The target was an AMP-binding enzyme from Actinomadura sp., or possibly one domain of it. Its site centred on the stretch from V31 to F35, where two glycines, G33 and G34, left the backbone accessible. Nearby lay R64 in a loop, W65 in a strand, and the helical residues K91, S96 and V97.

Target sequence: MQDGWVRSGDIGYIDDAGYVFIVDRKKDMIVTGGFNVFPRQIEDVLITHPAVAQCAVIGVPDPRWGEAVKALVVVRPGTPVEPDELIALVKEHKGSVWAPKSVDFIDSLPTNPAGKIDKKSLRAPYWSGRSRQVN

The binder was a 77-residue minibinder that met this site mainly through its second and fourth helices. Every structure and binding effect described here was computed, and none was measured.

Starting binder sequence: SPNMARIRSLLQQLIKAEPGDQRRKSALLEEMKRLARKVVGGSEEAKRVIKDMVERMMKEAKQPDDLTEMIVDYLLN

Computed backbone of the complex, before any changes:
């Protein structure tokens, strides 16, 4: 349960005890089938899998969903894993709304000048000529 | 139940919404969840009633099983 808010591009909530919790960046929020999905919450589950070295979750255009959840995963050497295994992991921990629609394995994740994963660059090939809506 | 009738009406609107109208879909889903909480109030029987209603309506509207599961999970969790 969350009472959502936006501050400096972040989305979070304040619990009953008055503690502030940052959920994710508003610009990174994915709207899939009308559901508001925050990549960090999916990424936090994926990174618990021993085969996952790094991951980034983005929204990609989808005629059925508006946006579909896609996970981009860097796999640790010598640690085989299948996309469906990672999808099932997220579904088990967060439910079907949060489960990625696809998982792609990649060699590395680009970073921006601040040293953070550059999701704008990751999204760009999928959104060529389109505007991504963010609530 | 007025709240159940309202949930049914909102689900009908969700089914008819354009795929790209994500903000309308989000608003419909959020209001349905608010009402579902009121109906459920901790009752497992009320959860089952909502689940059955959603599944029936989505099936009648020939909606995909995965979307139906997502809506049920969203409303009841």
């Amino acid at each position: 349960m969350q009472d959502g808010w936006v501050r400096s591009g972040d989305i979070g909530y304040i619990d009953d005890a008055g503690y502030v919790f940052i959920v994710d960046r508003k610009k990174d929020m994915i709207v899939t089938g009308g559901f508001n999905v925050f990549p960090r919450q999916i990424e936090d589950v994926l990174i618990t899998h021993p085969a996952v070295a790094q991951c980034a979750v983005i929204g990609v255009p989808d005629p059925r969903w508006g946006e579909a959840v896609k996970a981009l995963v860097v796999v640790r050497p010598g640690t085989p894993v299948e996309p469906d295994e990672l999808i099932a992991l997220v579904k088990e921990h967060k439910g079907s709304v949060w489960a990625p629609k696809s998982v792609d394995f990649i060699d590395s994740l680009p970073t921006n000048p601040a040293g953070k994963i550059d999701k704008k660059s990751l999204r760009a090939p999928y959104w060529s000529g389109r505007s991504r809506q963010v609530n | 139940s007025p709240n159940m009738a309202r949930i049914r009406s909102l689900l009908q609107q969700l089914i008819k919404a354009e795929p790209g109208d994500q903000r309308r879909k989000s608003a419909l889903l959020e209001e349905m969840k608010r009402l579902a909480r009121k109906v459920v109030g901790g009752s497992e029987e009320a959860k089952r009633v909502i689940k059955d209603m959603v599944e029936r309506m989505m099936k009648e509207a020939k909606q995909p099983d995965d979307l139906t599961e997502m809506i049920v999970d969203y409303l009841l969790n």

Design 1 made the swaps Q22→G, D66→N and Y74→L. In the binder's second helix, Q22 had rested on the target's V31 and hydrogen-bonded to the backbone of G34 and W65. In the fourth, D66 had formed a salt bridge with the target's R64 and touched W65, while Y74 lay against F35. Predicted affinity fell sharply, and the binder could not be placed with confidence. Losing a hydrogen-bonding side chain, a charge and an aromatic ring together may have been too much.

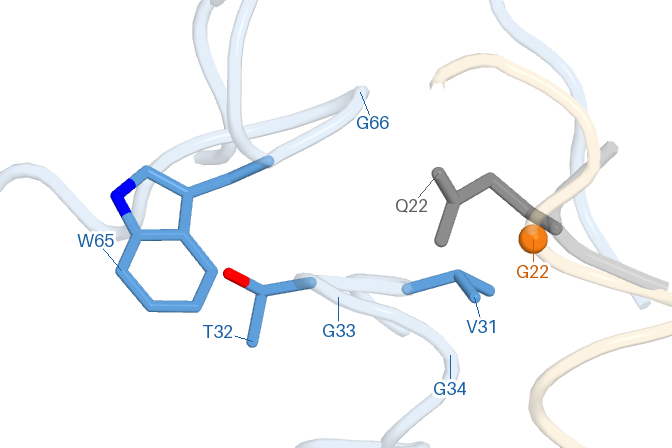
Q22→G, overlaid on the earlier pose near the target's V31, G34 and W65, with the old side chain gray, the new residue orange and target residues blue. Here and below, any dashes link polar atoms that lie close in one sampled model; the text follows the consensus of the predictions, so the two can differ.

Design 2 combined R37→F, E69→D and D73→Y. R37, in the second helix, had no lasting target contact. On the fourth helix, E69 had paired with the target's K91 and touched S96, and D73 had hydrogen-bonded to S96, including its backbone. The result was a predicted loss, with no reliable pose. A shorter acid might not have reached the lysine, and tyrosine was a bulky substitute for a compact hydrogen-bond acceptor.

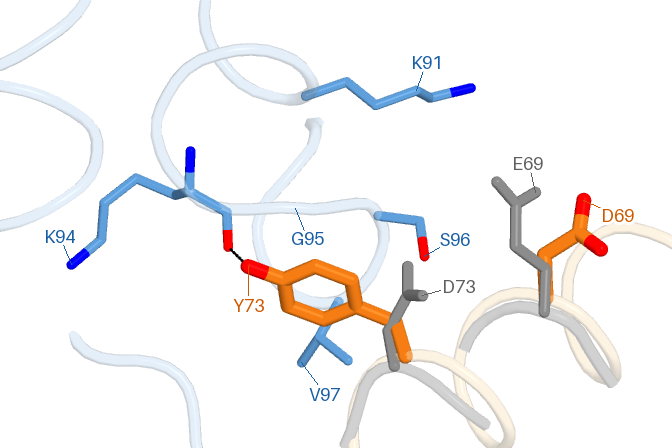
D73→Y and E69→D beside the target's K91 and S96.

Design 3 tried R37→L, E69→W and M70→F. Besides E69, the partner of the target's K91, this changed the fourth-helix methionine that nestled among the target's F35, W65, S96 and V97. The design was predicted to bind much worse, and its position was uncertain. Tryptophan could not form a salt bridge, and a rigid ring may have fitted poorly where flexible methionine had lain.

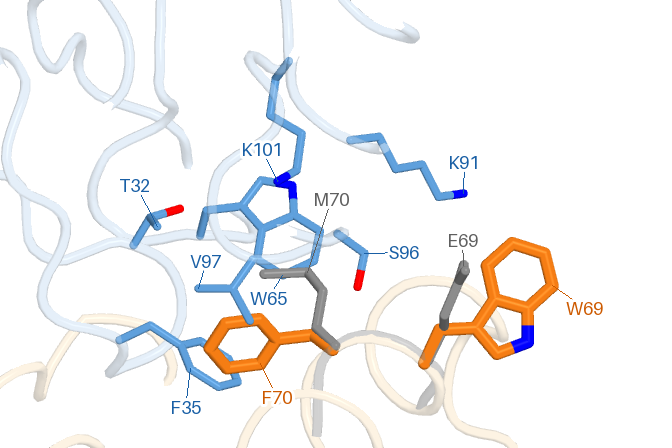
M70→F and E69→W, overlaid on the earlier pose near the target's F35, W65, K91 and V97.

Design 4 neutralized three acids with D66→N, E69→S and D73→N. These had engaged the target's R64, K91 and S96, respectively. A large predicted loss followed, without a dependable pose. The new side chains were still polar, which suggested that charge or reach mattered somewhere along this face of the helix.

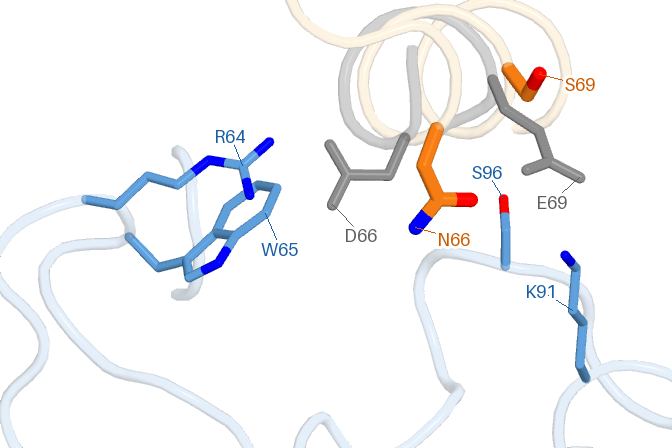
D66→N and E69→S, overlaid on the earlier pose near the target's R64, K91 and S96.

Design 5 carried L29→M, R37→K and D73→E. L29, in the second helix, had leaned on the target's G34 and F35, D73 had bonded to S96, and R37 had no steady partner. Although each swap preserved chemical character, the set was predicted to diminish binding greatly. No convincing pose emerged to explain why, though longer side chains at 29 and 73 may have upset the fit.

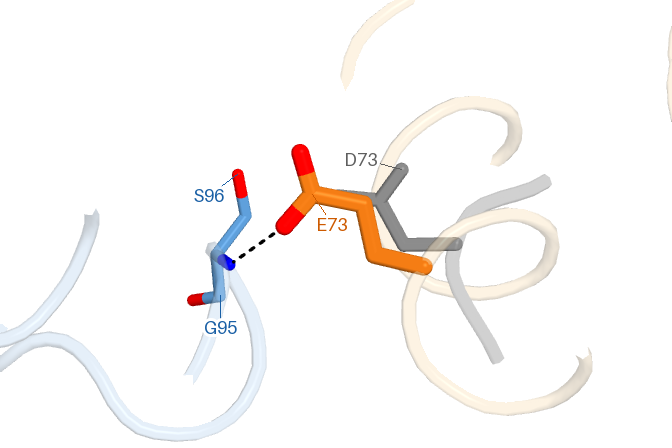
D73→E beside the target's G95 and S96.

Design 6 introduced R23→M, D66→W and M70→H. R23, in the second helix, had only grazed the target's N135, whereas D66 had paired with R64 and M70 had filled the space by F35, W65 and V97. Predicted affinity fell steeply, and the pose was unresolved. Tryptophan might have crowded the target's W65, and polar histidine probably suited the greasy patch less well than methionine.

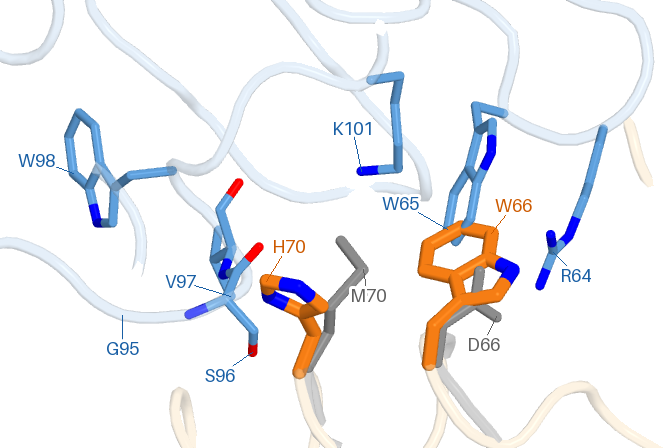
M70→H and D66→W, overlaid on the earlier pose near the target's R64, W65 and V97.

Design 7 brought together Q22→N, D66→S and M70→R. The old residues had bonded to the target's backbone at G34 and W65, paired with its R64, and covered its hydrophobic patch, respectively. This design was predicted to bind far worse and had no trustworthy pose. Burying arginine's charge among nonpolar residues was a plausible cost, but the swaps could not be judged separately.

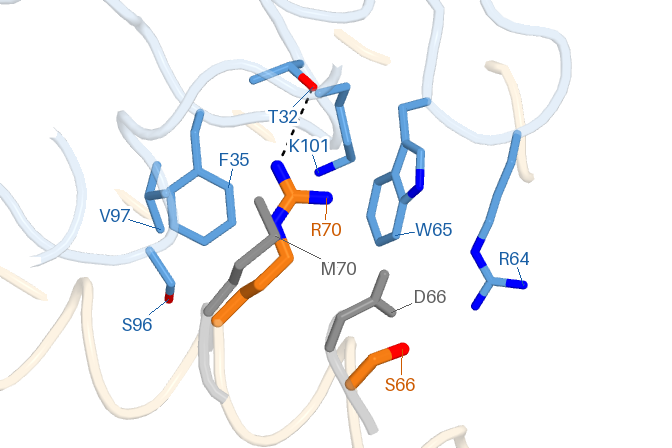
M70→R and D66→S near the target's F35, R64, W65 and V97.

Design 8 used K25→Q, P64→M and I71→S. K25, in the second helix, had touched the target's G34, the loop residue P64 had rested on its R64, and I71, in the fourth helix, had just brushed F35. The predicted loss was large, and the binder found no clear placement. Replacing a rigid proline and a hydrophobic isoleucine may have loosened the binder's own structure.

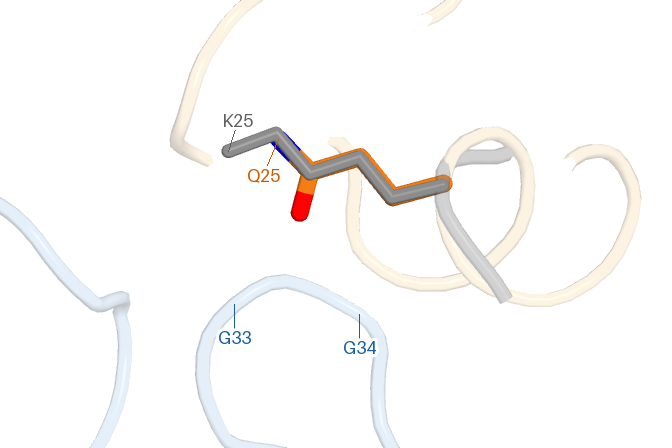
K25→Q, overlaid on the earlier pose near the target's G33 and G34.

Design 9 made the swaps Q22→V, S26→A and L67→A. Q22 and S26, a helical turn apart, had both hydrogen-bonded to the backbone of the target's G34, and L67, in the fourth helix, had lain against its W65. Predicted affinity fell, with the pose left in doubt. Neither valine nor alanine could offer a side-chain hydrogen bond, and alanine at 67 had little surface with which to cover a tryptophan.

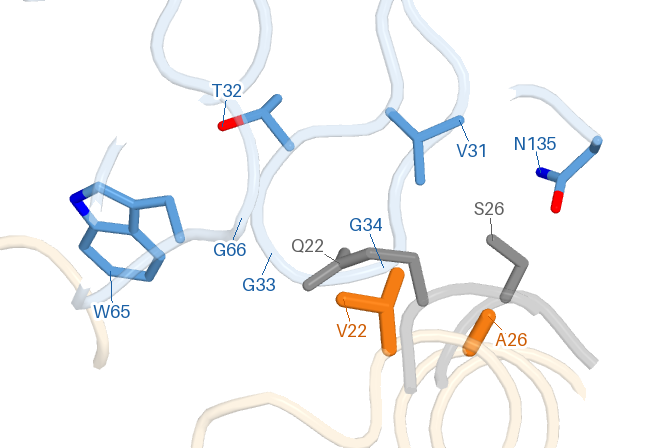
Q22→V and S26→A near the target's V31, G34 and W65.

Design 10 trimmed three side chains through L29→A, D66→G and I71→S. L29 had contacted the target's G34 and F35, D66 its R64 and W65, and I71 its F35 only lightly. These swaps were predicted to diminish binding severely, and no firm pose was found. They probably stripped away packing surface, and glycine may also have weakened the fourth helix.

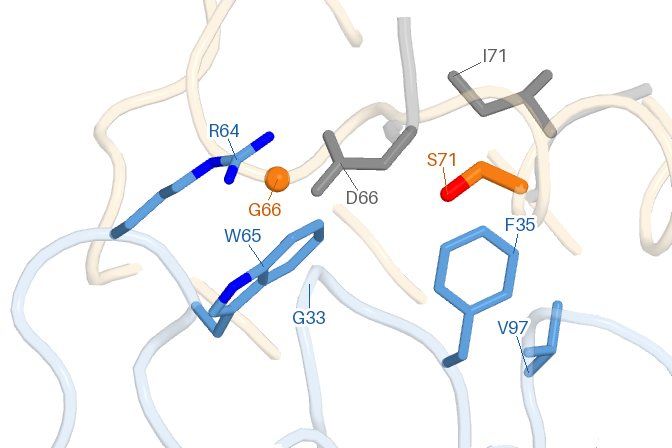
D66→G and I71→S, overlaid on the earlier pose near the target's F35, R64 and W65.

Design 11 combined L29→Y, E69→K and Y74→L. L29 and Y74 had both touched the target's F35, and E69 had paired with its K91. There was a large predicted loss and no settled pose. The charge reversal would have set lysine against lysine, while the other swaps reshaped the surface that met the phenylalanine.

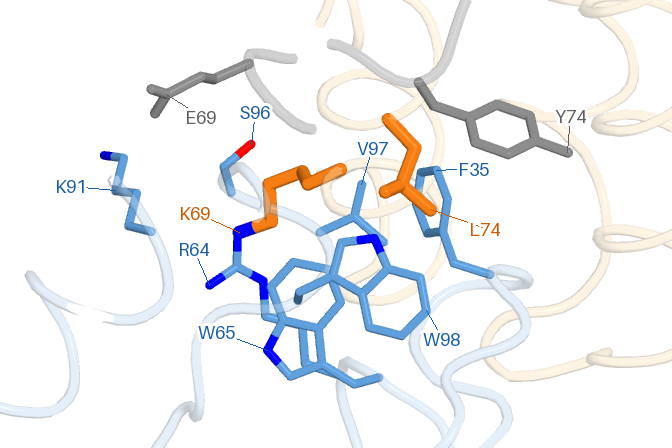
E69→K and Y74→L, overlaid on the earlier pose near the target's F35, K91 and S96.

Design 12 tried Q22→V, D66→Y and I71→D. Q22 had bonded to the target's backbone, D66 had paired with its R64, and I71 had sat at the edge of its F35. Predicted affinity fell a long way, and the placement was unreliable. Valine again lacked a hydrogen-bonding group, and aspartate at 71 likely put a charge in hydrophobic surroundings.

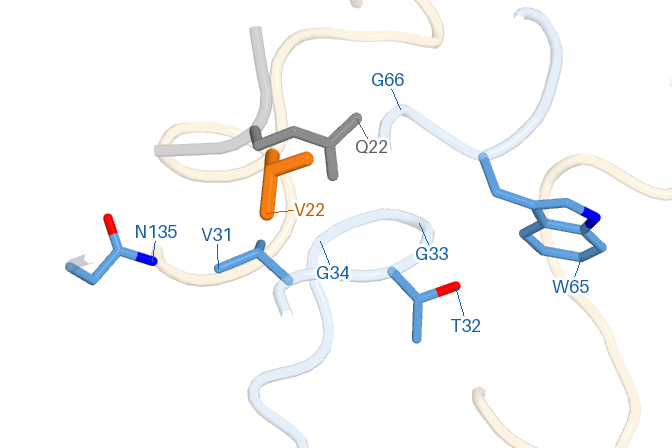
Q22→V, overlaid on the earlier pose near the target's V31, G34 and W65.

Design 13 carried L29→I, D73→M and Y74→S. The old leucine and tyrosine had met the target's F35, and the aspartate had bonded to its S96. The design was predicted to bind much worse, again without a secure pose. Methionine was a poor hydrogen-bond partner, and serine probably left part of F35 uncovered. The starting binder remained the best design so far.

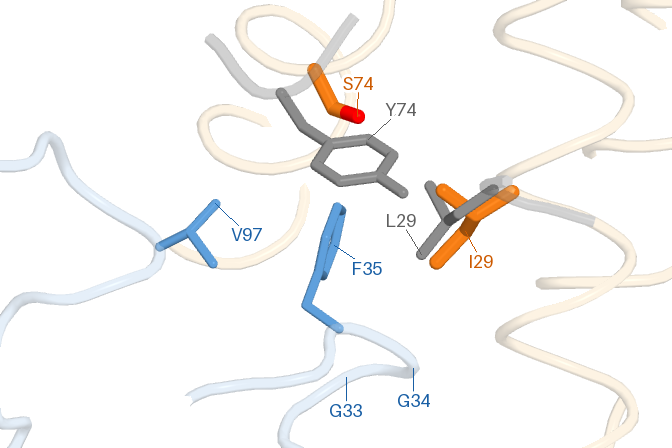
L29→I and Y74→S near the target's G34, F35 and V97.

Design 14 introduced Q22→N, Q63→E and L67→Y. Q22 had bonded to the backbone of the target's G34 and W65, the loop residue Q63 had no steady partner, and L67 had touched only W65. Predicted affinity rose greatly, and this became the best design so far.

N22 kept the earlier backbone bonds, added one to the target's V31, and fitted against V31 and G34. E63 formed a salt bridge with the target's R64. Y67 spread across the target's G33, F35 and W65 and hydrogen-bonded to the G33 backbone. Elsewhere, the binder's E69 gained a hydrogen bond to S96, and its I71 settled against F35. The shorter amide probably let the second helix sit close to the glycine loop, while tyrosine offered both a ring for the aromatic patch and a hydroxyl for the backbone. No swap could take the credit alone, and Q22→N had also been part of the large predicted loss in design 7. All three were carried forward.

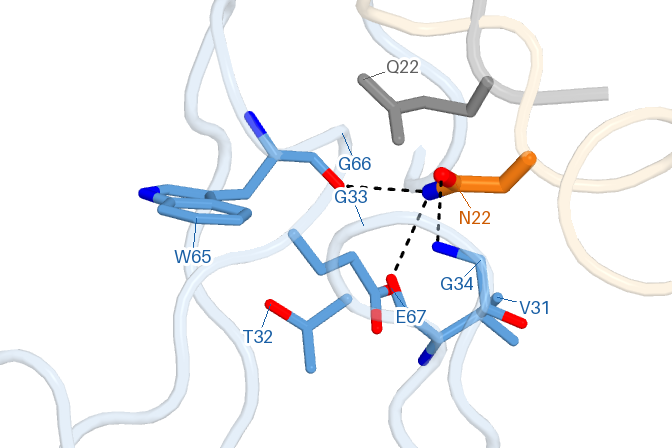
Q22→N near the target's V31, G33, G34 and W65.

Design 15 added P19→L, V49→E and A61→G. P19, in a loop, had barely reached the target's P63 and R64, and V49 and A61, in the third helix, had no lasting target contacts. The result was a predicted gain, making this the best design so far. L19 rested against the target's R64, and the binder's N22 gained a hydrogen bond to the backbone of the target's G33. Leucine may have covered the nonpolar stem of the arginine better than proline. E49 and G61 still had no steady partners, so any contribution from them was unexplained. All three swaps were kept.

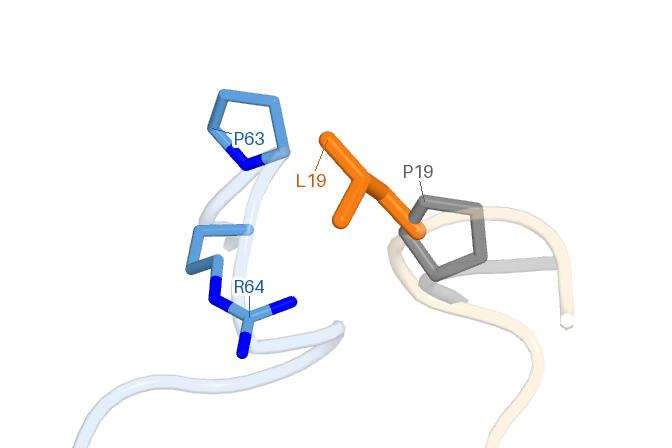
P19→L beside the target's P63 and R64.

Design 16 made the swaps L29→V, Y67→L and M70→L. All three old residues had touched the target's F35, with Y67 also bonding to its G33 and M70 reaching W65, S96 and V97. This was predicted to diminish binding drastically, and the pose became uncertain. The replacements were all hydrophobic, so the likely trouble was lost reach and shape, along with the tyrosine hydroxyl.

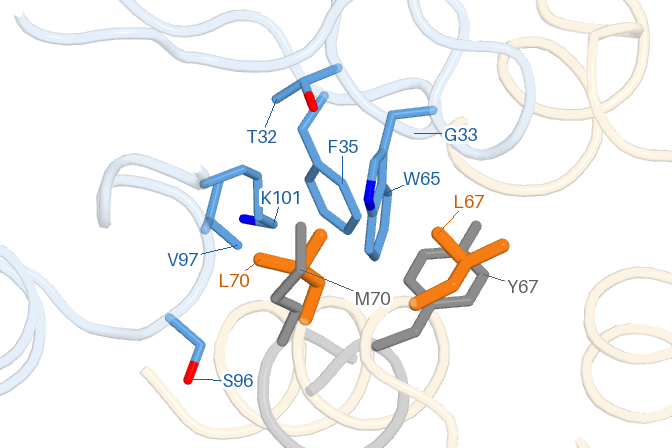
M70→L and Y67→L near the target's G33, F35, W65 and V97.

Design 17 used K25→L, D66→G and D73→E. In the best design so far, K25 touched the target's G33, D66 lay against W65 but no longer paired with R64, and D73 bonded to S96. Predicted affinity fell sharply. L25 still touched the target's G33 and E73 kept the bonds to S96, but the binder's G66 had no steady contact and its N22 lost the bond to G33. Glycine may have cost both packing and helix stability, although the other swaps could not be cleared of blame.

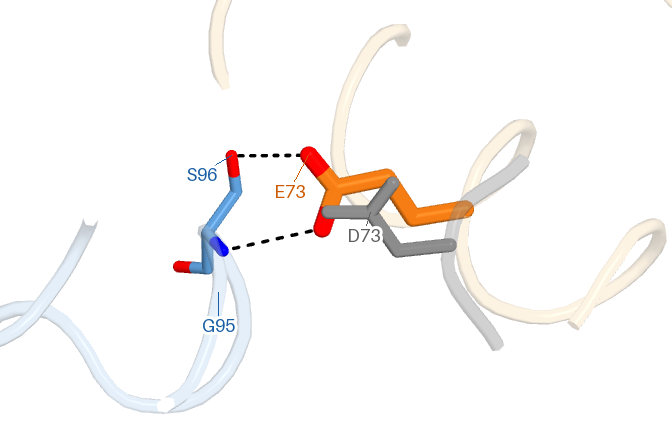
D73→E beside the target's G95 and S96.

The best design overall was design 15, carrying P19→L, Q22→N, V49→E, A61→G, Q63→E and L67→Y. It had a confidently modelled interface and was predicted to bind far better than the starting binder.

Final binder sequence: SPNMARIRSLLQQLIKAELGDNRRKSALLEEMKRLARKVVGGSEEAKREIKDMVERMMKEGKEPDDYTEMIVDYLLN

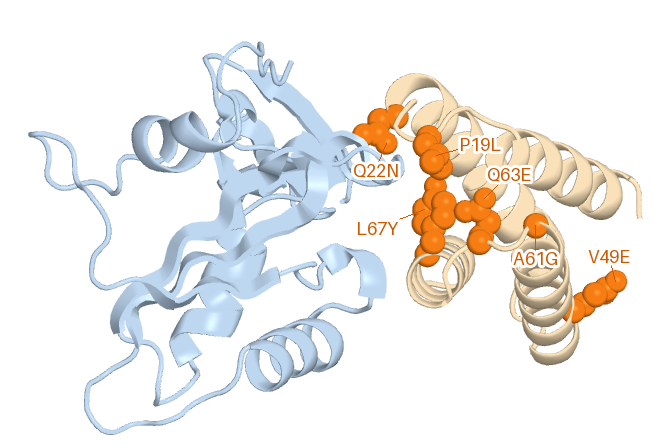
The final complex, with the target pale blue, the binder pale orange and the side chains that differ from the start shown as orange spheres.

Because swaps always came in groups, the lessons for single positions remained inferences. The predictions favored a binder that met the target's glycine loop and nearby backbone with hydrogen bonds, from asparagine at 22, serine at 26 and tyrosine at 67. They favored close packing on the target's F35, W65 and V97, supplied by that tyrosine and a flexible methionine at 70, with the binder's L29, I71 and Y74 around F35 and its D66 against W65. At the edges, they favored glutamate at 63 for the target's R64, with leucine at 19 and proline at 64 alongside, glutamate at 69 for K91, and aspartate at 73 for S96.

The predictions disfavored combinations that removed the hydrogen-bonding side chain at 22, shrank or reshaped the residues around the target's F35, or put charges into that hydrophobic patch. The same held for those that replaced the acids of the fourth helix, whether with glycine, bulky rings, neutral polar groups or lysine. Even chemically similar replacements appeared in designs with large predicted losses, suggesting that this site called for the proper length and shape as much as the proper chemistry.